# A Three-Helix Minibinder Against a Planctomycetota Rhodanese-Domain Protein

This target offers a binder a small greasy surface closely ringed by charge, so a design has to fill the first without mismatching the second. The protein is a rhodanese domain-containing protein from Planctomycetota, and the binder is a 76-residue minibinder.

Target sequence: MKRMQKVTRIVGLCLVATIGLTGCAAQDGPPITEVKSAAALQEQMAAGVMVIHALDAEHYAKGHVPGAINIDYEKMTPEMLPAEKNKPMVFYCAGGMCPVGRMAANKARSWGYTNVSVYEGGIKDWRAAGMNVEYGSEPRP

Starting binder sequence: DDDDEDTLKRILEAFMEALERNDPRRAERLFRLFSKFFDRRYGNDRNSDDDDDDDDDFLDFFDYLQKRFRRALAAA

The predicted pose of the binder on its target:
């Protein structure tokens, strides 16, 4: 003998609607600062600043600041940057007329990073100061 | 010396912003402006004996810009 019980299926979606509209979009960080010389950059590197080469991999491989990582400005996304918004970072590029280091720094600022600098002198100034240059396409982890 | 480089840098920044905004006419005008300033500062062959003492990183950046500009025009 089969007992048939009608079980009413209540498809209840428990939607926990937490209306918290605090800070849905990142605010711009404070204005970027400038690292004005290779010696000043060296001091920040000794303090553990993250140094970022903002041009493509081809230019990075032809010479970069020791320990710098490569983040191509054209492909730059927030996921490529540290999750910690106050991590000290310095962006640079070729130097001279190259605006890409500053543009990359401002992009990071637009994502809410709070400790962002630019080394305007770039690899040109670094070489002119007689500093060591690393080569190759692979950053050190 | 640095004032001229800063002027050229600002023009290039505006040029790259025009490319990002898909404004090829503004980008073309800014590239022409850059070329005029650059030729006036660095490119006058009649009065200059500047050989290849220029920074190669500088010239590599120019090649990068020209390639990027051509790609942006092809995508438009």
């Amino acid at each position: 003998m089969k007992r048939m019980q009608k079980v009413t299926r209540i498809v209840g979606l428990c939607l926990v609607a937490t209306i918290g509209l605090t800070g849905c979009a990142a605010q711009d960080g404070p204005p970027i600062t400038e690292v004005k010389s290779a010696a000043a950059l060296q001091e920040q590197m000794a303090a553990g600043v993250m140094v970022i080469h903002a041009l493509d991999a081809e230019h990075y491989a032809k010479g970069h600041v020791p320990g710098a990582i490569n983040i191509d400005y054209e492909k730059m996304t927030p996921e490529m940057l540290p999750a910690e918004k106050n991590k000290p970072m310095v962006f640079y590029c070729a130097g001279g007329m190259c605006p890409v280091g500053r543009m990359a720094a401002n992009k990071a600022r637009s994502w809410g990073y709070t400790n962002v600098s630019v080394y305007e002198g770039g690899i040109k100034d670094w070489r002119a100061a007689g500093m060591n240059v690393e080569y190759g396409s692979e950053p050190r982890p | 010396d640095d004032d001229d480089e800063d002027t050229l840098k600002r023009i290039l920044e505006a040029f790259m912003e025009a490319l990002e905004r898909n404004d090829p006419r503004r980008a073309e005008r800014l590239f022409r402006l850059f070329s005029k300033f650059f030729d006036r500062r660095y490119g006058n062959d009649r009065n200059s004996d500047d050989d290849d003492d220029d920074d190669d990183d500088f010239l590599d950046f120019f090649d990068y810009l020209q390639k990027r500009f051509r790609r942006a025009l092809a995508a438009a």

The greasy part of the site is formed by the target's Met97, Cys98, Pro99, Val100 and Met103. Around it lie acidic residues (Glu58, Glu74, Glu120) and basic ones (Lys62, Lys107, Lys124, Arg127), with Tyr73 and His59 offering polar groups. The starting binder set Leu8, Lys9, Leu12, Glu13 and Met16 of helix 1 and Phe61 of helix 3 against the greasy surface. Its Glu20, Asp60, Tyr64 and Arg68 reached the polar rim.

Every structure and every binding effect described here was calculated; none was measured at the bench. Each variant is compared with the template, meaning the best design so far.

## 1. Arginine at 17, asparagine at 60

This variant put arginine in place of Glu17 and asparagine in place of Asp60. Predicted binding was unchanged, and the template stayed as it was. On helix 1, residue 17 only grazed the target's Met103 with either side chain. On helix 3, Asp60 had formed a salt bridge with the target's Lys62. Asn60 lost it, but packed against His59 and hydrogen-bonded to it through its own backbone. Those new contacts may have offset the lost charge pairing.

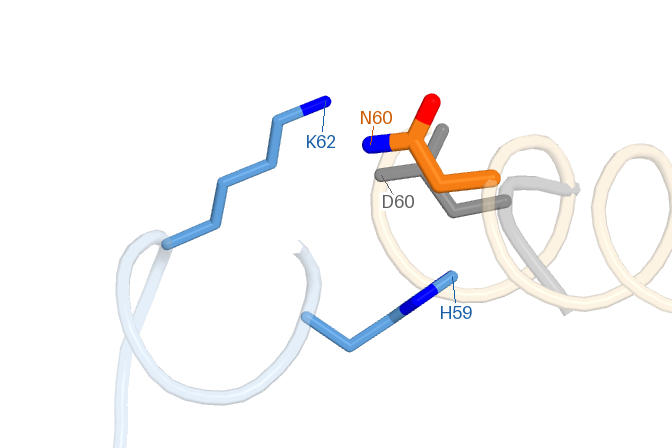
Asparagine in place of Asp60, with the old side chain in gray, the new one in orange and the target's His59 and Lys62 in blue. In every panel, a dashed line is a polar contact in that particular model; only those that persist from model to model count as bonds in the text.

## 2. Alanine at 20, glycine at 57

Alanine replaced Glu20 and glycine replaced Asp57. The predicted effect was negative, so neither substitution was kept. Glu20, on helix 1, had packed against the target's Tyr73 and hydrogen-bonded to it; Asp57, on helix 3, had made only slight contact with Arg127. The variant's binding pose could not be modelled with confidence, so its new contacts are unknown. Alanine cannot make a side-chain hydrogen bond, which may have contributed, but the two changes were not separated.

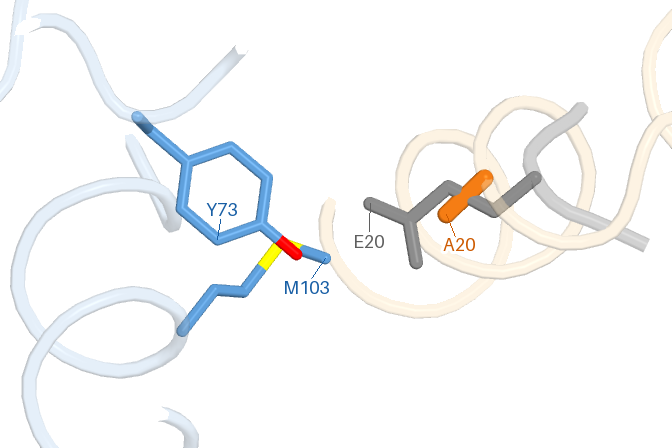
Alanine in place of Glu20, with the variant laid onto the earlier design's pose and the target's Tyr73 and Met103 shown.

## 3. Alanine at 9, isoleucine at 61

Here alanine took the place of Lys9 and isoleucine that of Phe61. A large loss in binding was predicted, and the template was retained. Lys9 had lain across the target's Met97, Cys98 and Pro99 while pairing with Glu120, and Phe61 had covered Cys98, Pro99 and Val100. Both substitutions shortened or narrowed side chains at the greasy surface, a likely source of the loss. No reliable pose emerged to show which mattered more.

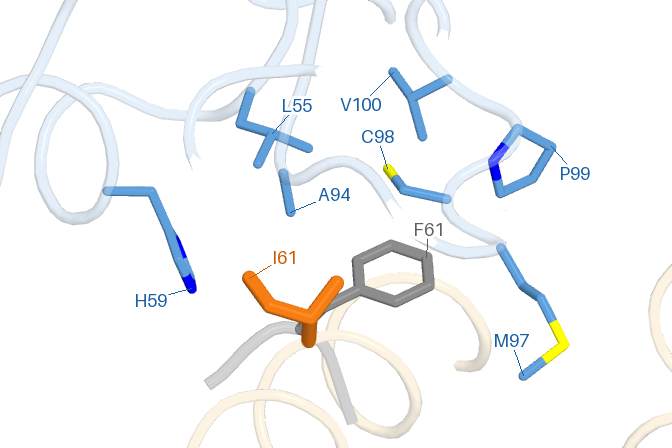
Isoleucine in place of Phe61, near the target's Leu55, His59, Ala94, Met97, Cys98, Pro99 and Val100.

## 4. Histidine at 9, glutamate at 57

With histidine in place of Lys9 and glutamate in place of Asp57, the variant was expected to be a much weaker binder. The template kept both original residues. Lys9 had combined packing on Met97, Cys98 and Pro99 with a salt bridge to the target's Glu120. Histidine is shorter and usually uncharged, so it probably served that double role less well. Glutamate preserved the charge at 57, where contact had been slight. The interface was not predicted confidently, leaving the individual contributions open.

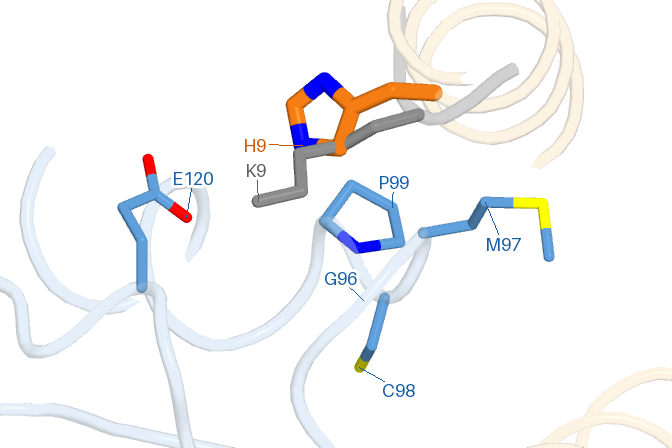
Histidine in place of Lys9, with the target's Gly96, Met97, Cys98, Pro99 and Glu120.

## 5. Methionine at 68

Methionine in place of Arg68 was predicted to reduce binding, and the substitution was dropped. Arg68, on helix 3, had packed against the target's Glu74 and formed a salt bridge with it. Methionine has comparable reach but no charge. Since Arg68 was the only binder residue pairing with Glu74 in this template, losing that charge is a reasonable explanation, although the variant's own pose remained uncertain.

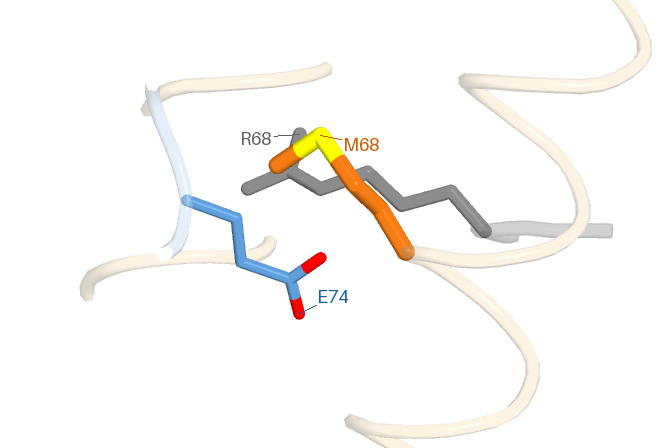
Methionine in place of Arg68, facing the target's Glu74.

## 6. Arginine at 13

Arginine in place of Glu13 made the variant a far weaker binder by prediction, so Glu13 remained. This helix 1 residue had packed against the target's Pro99 and Met103. The substitution reversed its charge in a neighborhood that includes the target's Arg102, and repulsion between like charges may have been the problem. No trustworthy pose was available to confirm it.

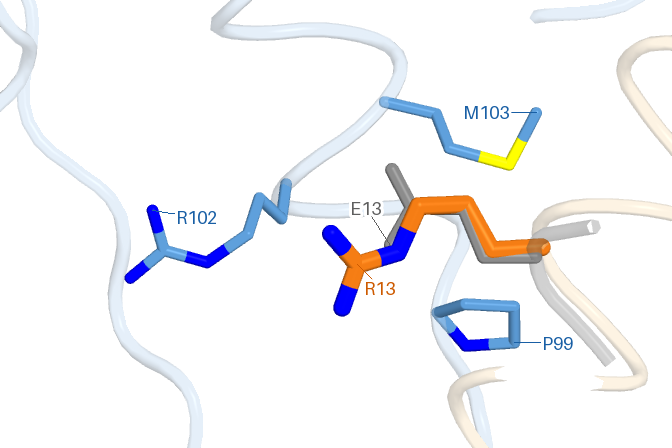
Arginine in place of Glu13, with the target's Pro99, Arg102 and Met103.

## 7. Serine at 1, leucine at 16

Serine replaced Asp1 and leucine replaced Met16. Predicted binding improved, and both substitutions entered the template. Residue 1 had no lasting contact with the target before or after. On helix 1, Met16 had touched Tyr73, Val100 and Met103, whereas Leu16 kept only Met103. Elsewhere, the binder's Lys67 paired with the target's Glu58 and Arg71 with Glu74, while Tyr64 lost its hydrogen bond to Glu74. The added charge pairs may account for the gain, though the two substitutions were not tested apart.

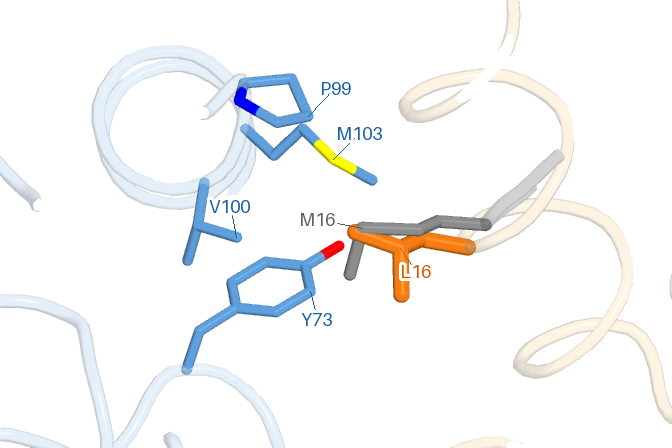
Leucine in place of Met16, with the target's Tyr73, Pro99, Val100 and Met103.

## 8. Valine at 61

Valine in place of Phe61 was expected to give a weaker binder, and phenylalanine stayed in the template. Phe61 had packed against the target's Cys98, Pro99 and Val100; Val61 packed against Met97 and Cys98 instead. The binder's Glu5 and Asp54 each gained a salt bridge with Lys124, yet the prediction still fell. In this template, the smaller side chain probably covered too little of the greasy surface.

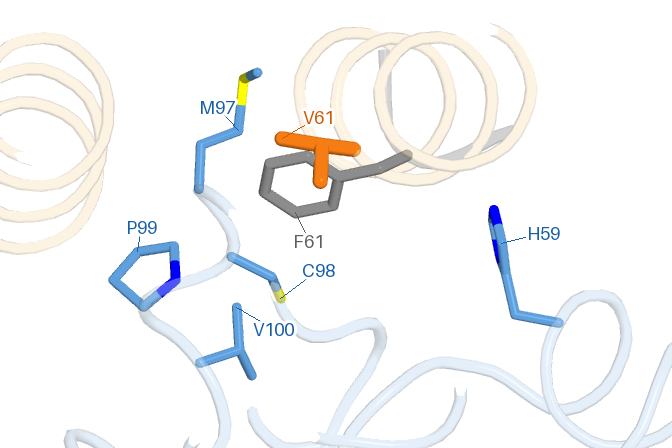
Valine in place of Phe61, with the target's His59, Met97, Cys98, Pro99 and Val100.

## 9. Glycine at 12

Glycine in place of Leu12 brought a predicted gain, and the template now carried Gly12. Leu12 had packed against the target's Met97 and Pro99, contacts that glycine, without a side chain, could not replace. Lys9 gave up its salt bridge with Glu120 and its packing on Cys98, but its side chain hydrogen-bonded to the backbone of Gly96. Asp54 hydrogen-bonded to Lys124 through its backbone, Asp57 packed against Ala94, and Leu8 left Met97. With contacts both won and lost, the list does not clearly explain the improvement.

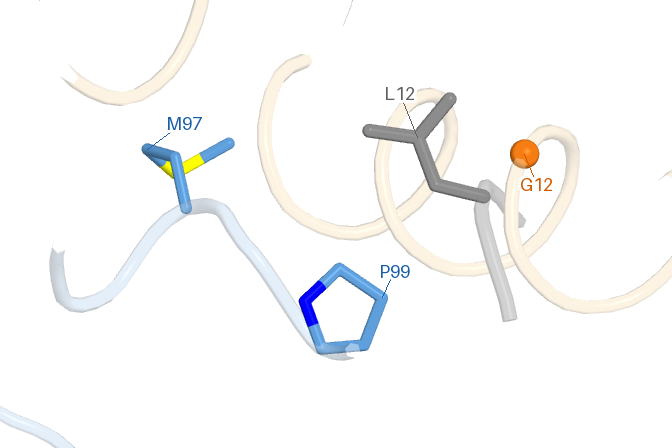
Glycine in place of Leu12, beside the target's Met97 and Pro99.

## 10. Arginine at 13, tyrosine at 71

This variant combined arginine in place of Glu13 with tyrosine in place of Arg71. The predicted effect was negative, and the template did not change. Arg13 still packed against Met103 but no longer against Pro99. On helix 3, Arg71 had formed a salt bridge with the target's Glu74, which Tyr71 merely brushed. Loss of that charge pair and the reversed charge at 13 could both have contributed; the pairing of edits prevents a firm assignment.

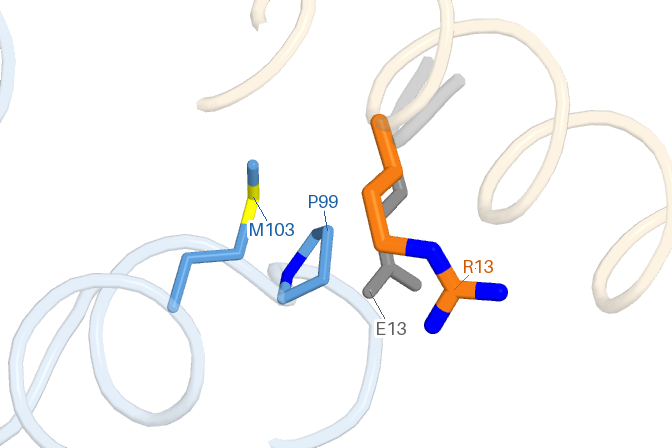
Arginine in place of Glu13, with the target's Pro99 and Met103.

## 11. Histidine at 9

Histidine in place of Lys9, now tested alone, carried a large predicted loss. Lys9 was retained. Both side chains packed against the target's Met97 and Pro99, but only lysine hydrogen-bonded to the backbone of Gly96. Since the packing survived, the missing polar contact is the likeliest reason for the decline.

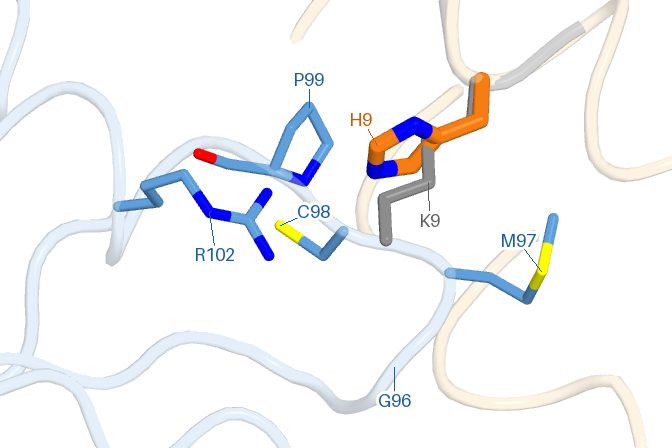
Histidine in place of Lys9, with the old binder laid onto the new pose and the target's Gly96, Met97, Cys98, Pro99 and Arg102 shown.

## 12. Tryptophan at 16

Tryptophan in place of Leu16 was expected to bind far more weakly, so leucine held its place. Leu16 had packed against the target's Met103. Tryptophan is also greasy but much bulkier, and it may have been too large for the space between helix 1 and the target. The pose was not reliable enough to show how it was accommodated.

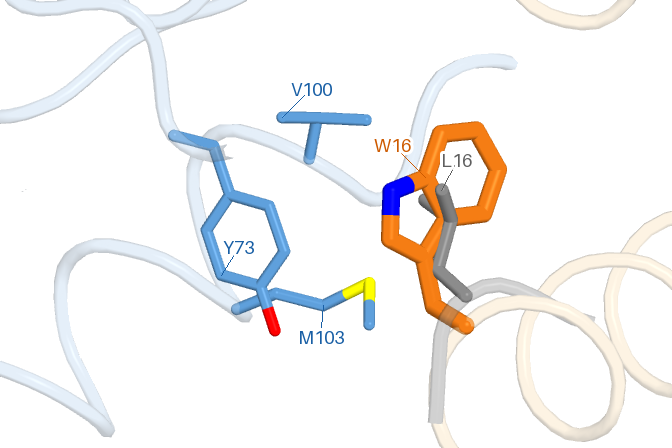
Tryptophan in place of Leu16, with the variant laid onto the earlier design's pose and the target's Tyr73, Val100 and Met103 shown.

## 13. Tyrosine at 60, alanine at 68

Tyrosine replaced Asp60 and alanine replaced Arg68, with no real change in predicted binding. The template was left alone. Tyr60 packed against the target's His59 and Ala94, just as Asp60 had. Ala68 kept some packing on Glu74 but lost the salt bridge. Leu16 gained contact with Tyr73 and Glu74, and Tyr64 also packed against Glu74. Arg71 already paired with Glu74 in this template, which may have made the charge at 68 less critical than before.

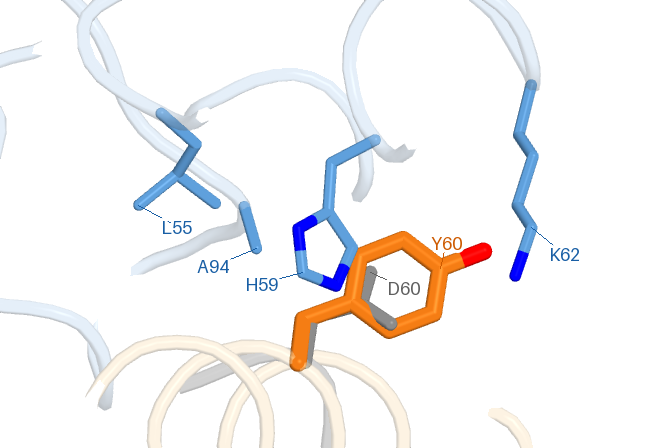
Tyrosine in place of Asp60, with the target's Leu55, His59, Lys62 and Ala94.

## 14. Leucine at 57, alanine at 68

Leucine in place of Asp57 and alanine in place of Arg68 together produced a large predicted loss, and neither was adopted. Asp57 had become a busy polar contact: it formed a salt bridge with the target's Lys124, hydrogen-bonded to the backbone of Gly96 and Met97, and packed against Ala94 and Gly95. Leu57 retained only packing on Lys124. Ala68 lost the salt bridge with Glu74, though Arg71 gained one with Asp72. Replacing a charged, hydrogen-bonding side chain with a greasy one at 57 is the more likely cause, but the evidence is shared.

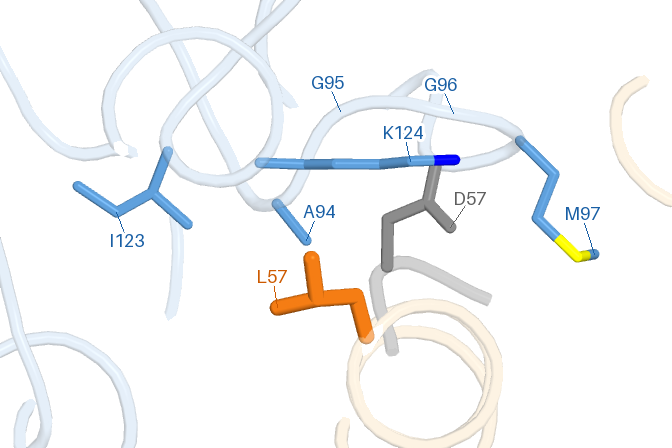
Leucine in place of Asp57, with the target's Ala94, Gly95, Gly96, Met97, Ile123 and Lys124.

## 15. Glutamine at 9, glutamate at 53

Glutamine took the place of Lys9 and glutamate that of Asp53. Predicted binding held level, and the template continued unchanged. Gln9 kept the side-chain hydrogen bond to the backbone of Gly96 and the packing on Pro99, losing only Met97. Residue 53, in a loop, grazed Lys124 in both designs, while Glu13 gained a salt bridge with the target's Arg102. Keeping the polar contact at 9 probably helped glutamine hold its ground.

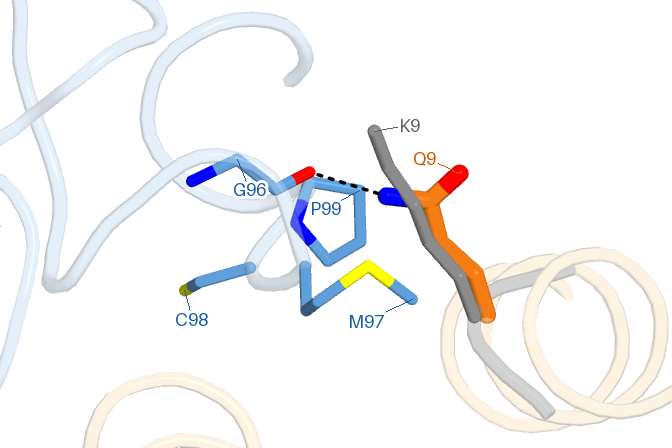
Glutamine in place of Lys9, with the target's Gly96, Met97, Cys98 and Pro99.

## 16. Alanine at 16, aspartate at 20

With alanine in place of Leu16 and aspartate in place of Glu20, predicted binding was greatly reduced, and the template kept its original pair. Ala16 hardly reached the target's Met103, where Leu16 had packed. Asp20 preserved the hydrogen bond to Tyr73 and packed against it, but gave up Glu20's salt bridge with Lys107. Glu13 also lost Met103, and Arg68 lost its pairing with Glu74. The small side chain at 16 probably left greasy surface uncovered, though the double change limits certainty.

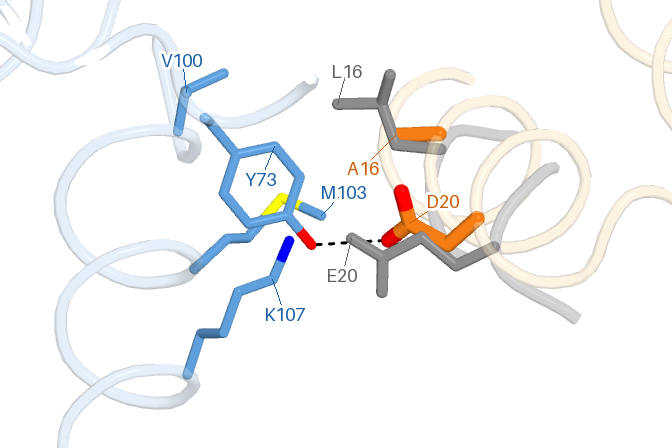
Alanine in place of Leu16 and aspartate in place of Glu20, with the target's Tyr73, Val100, Met103 and Lys107.

## 17. Methionine at 13

Methionine in place of Glu13 left predicted binding about where it was, so the template kept glutamate. Both residues packed against the target's Pro99 and Met103, and Leu16 gained contact with Tyr73. Methionine's greasy side chain suited those neighbors without adding a positive charge, which may be why it was tolerated.

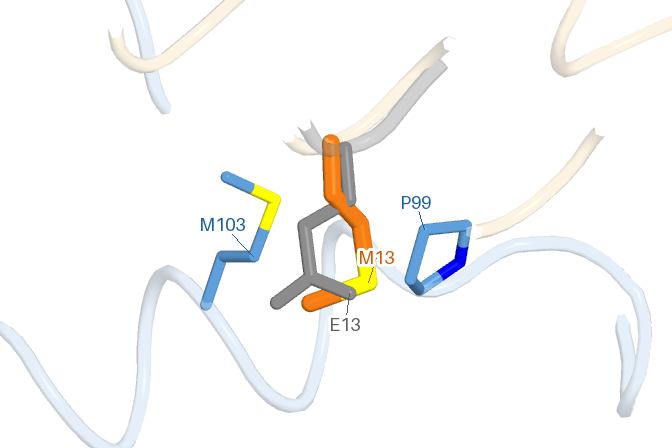
Methionine in place of Glu13, with the target's Pro99 and Met103.

## 18. Aspartate at 20, valine at 61

Aspartate replaced Glu20 and valine replaced Phe61. The variant was expected to be a stronger binder, and both substitutions joined the template. Asp20 kept the hydrogen bond to Tyr73 and packed against it, giving up the salt bridge with Lys107. Val61 exchanged Phe61's contacts with Pro99 and Val100 for Met97, while keeping Cys98. Glu5 now packed against Gly96, Leu8 against Met97, and Lys9 against Cys98. Lys9 and Asp54 lost hydrogen bonds, and Asp57 lost Gly95. The smaller residue at 61 may have allowed helix 1 closer contact, but the prediction credits the pair, not either substitution alone.

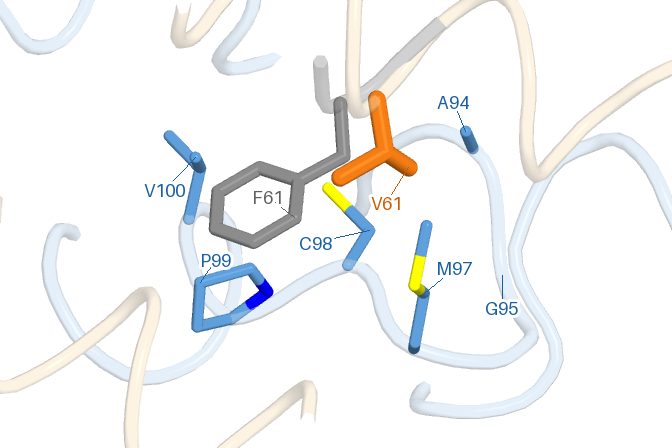
Valine in place of Phe61, with the target's Ala94, Gly95, Met97, Cys98, Pro99 and Val100.

## The overall best design

That last variant was the best of all, with a large predicted improvement over the starting design and a confidently modelled interface. It carries Ser1, Gly12, Leu16, Asp20 and Val61.

Final binder sequence: SDDDEDTLKRIGEAFLEALDRNDPRRAERLFRLFSKFFDRRYGNDRNSDDDDDDDDDFLDVFDYLQKRFRRALAAA

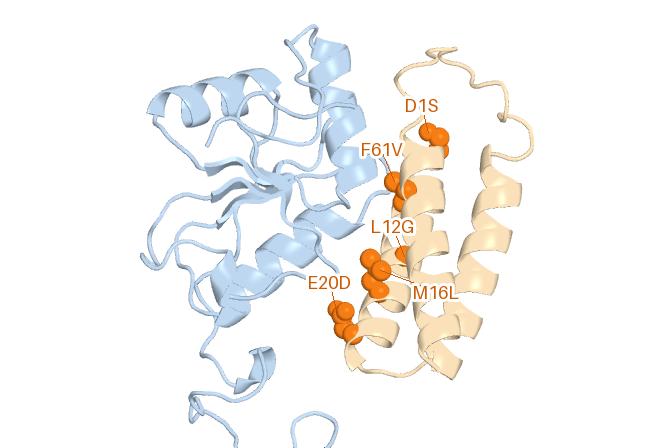
The whole final complex, with the target in pale blue, the binder in pale orange and the side chains that differ from the start as orange spheres.

## What this target wants from a binder

The predictions favor a helix 1 that covers the target's Met97, Pro99 and Met103 with side chains of measured size. At 16, leucine fared best; tryptophan was strongly disfavored, as was alanine in a paired test. Position 13 accepted glutamate or methionine, but arginine fared badly both alone and in combination. Glycine at 12 was favored even though it gave up direct contact.

Position 9 needs reach and a polar end. Lysine served well, and glutamine held level alongside another change, while histidine was strongly disfavored each time. In the final model, Lys9 again pairs with Glu120. At 20, a side chain able to hydrogen-bond to Tyr73 looks useful: aspartate belonged to the best design, but also to a poor one that had alanine at 16.

On helix 3, acidic Asp57 suits Lys124, and a greasy replacement there is best avoided, with some doubt because it was tested in company. Arginines at 68 and 71 suit the acidic Glu74, and Lys67 suits Glu58. Losing Arg68 was costly in the starting design but tolerated in one later pairing, so its value depends on context. Position 60 is more forgiving, accepting asparagine and tyrosine in paired tests. Position 61 calls for a greasy residue whose best size depends on its surroundings: valine was disfavored alone in an earlier template, yet formed part of the best design once Gly12 and Asp20 were present. The predictions therefore favor retesting size at 61 whenever helix 1 changes.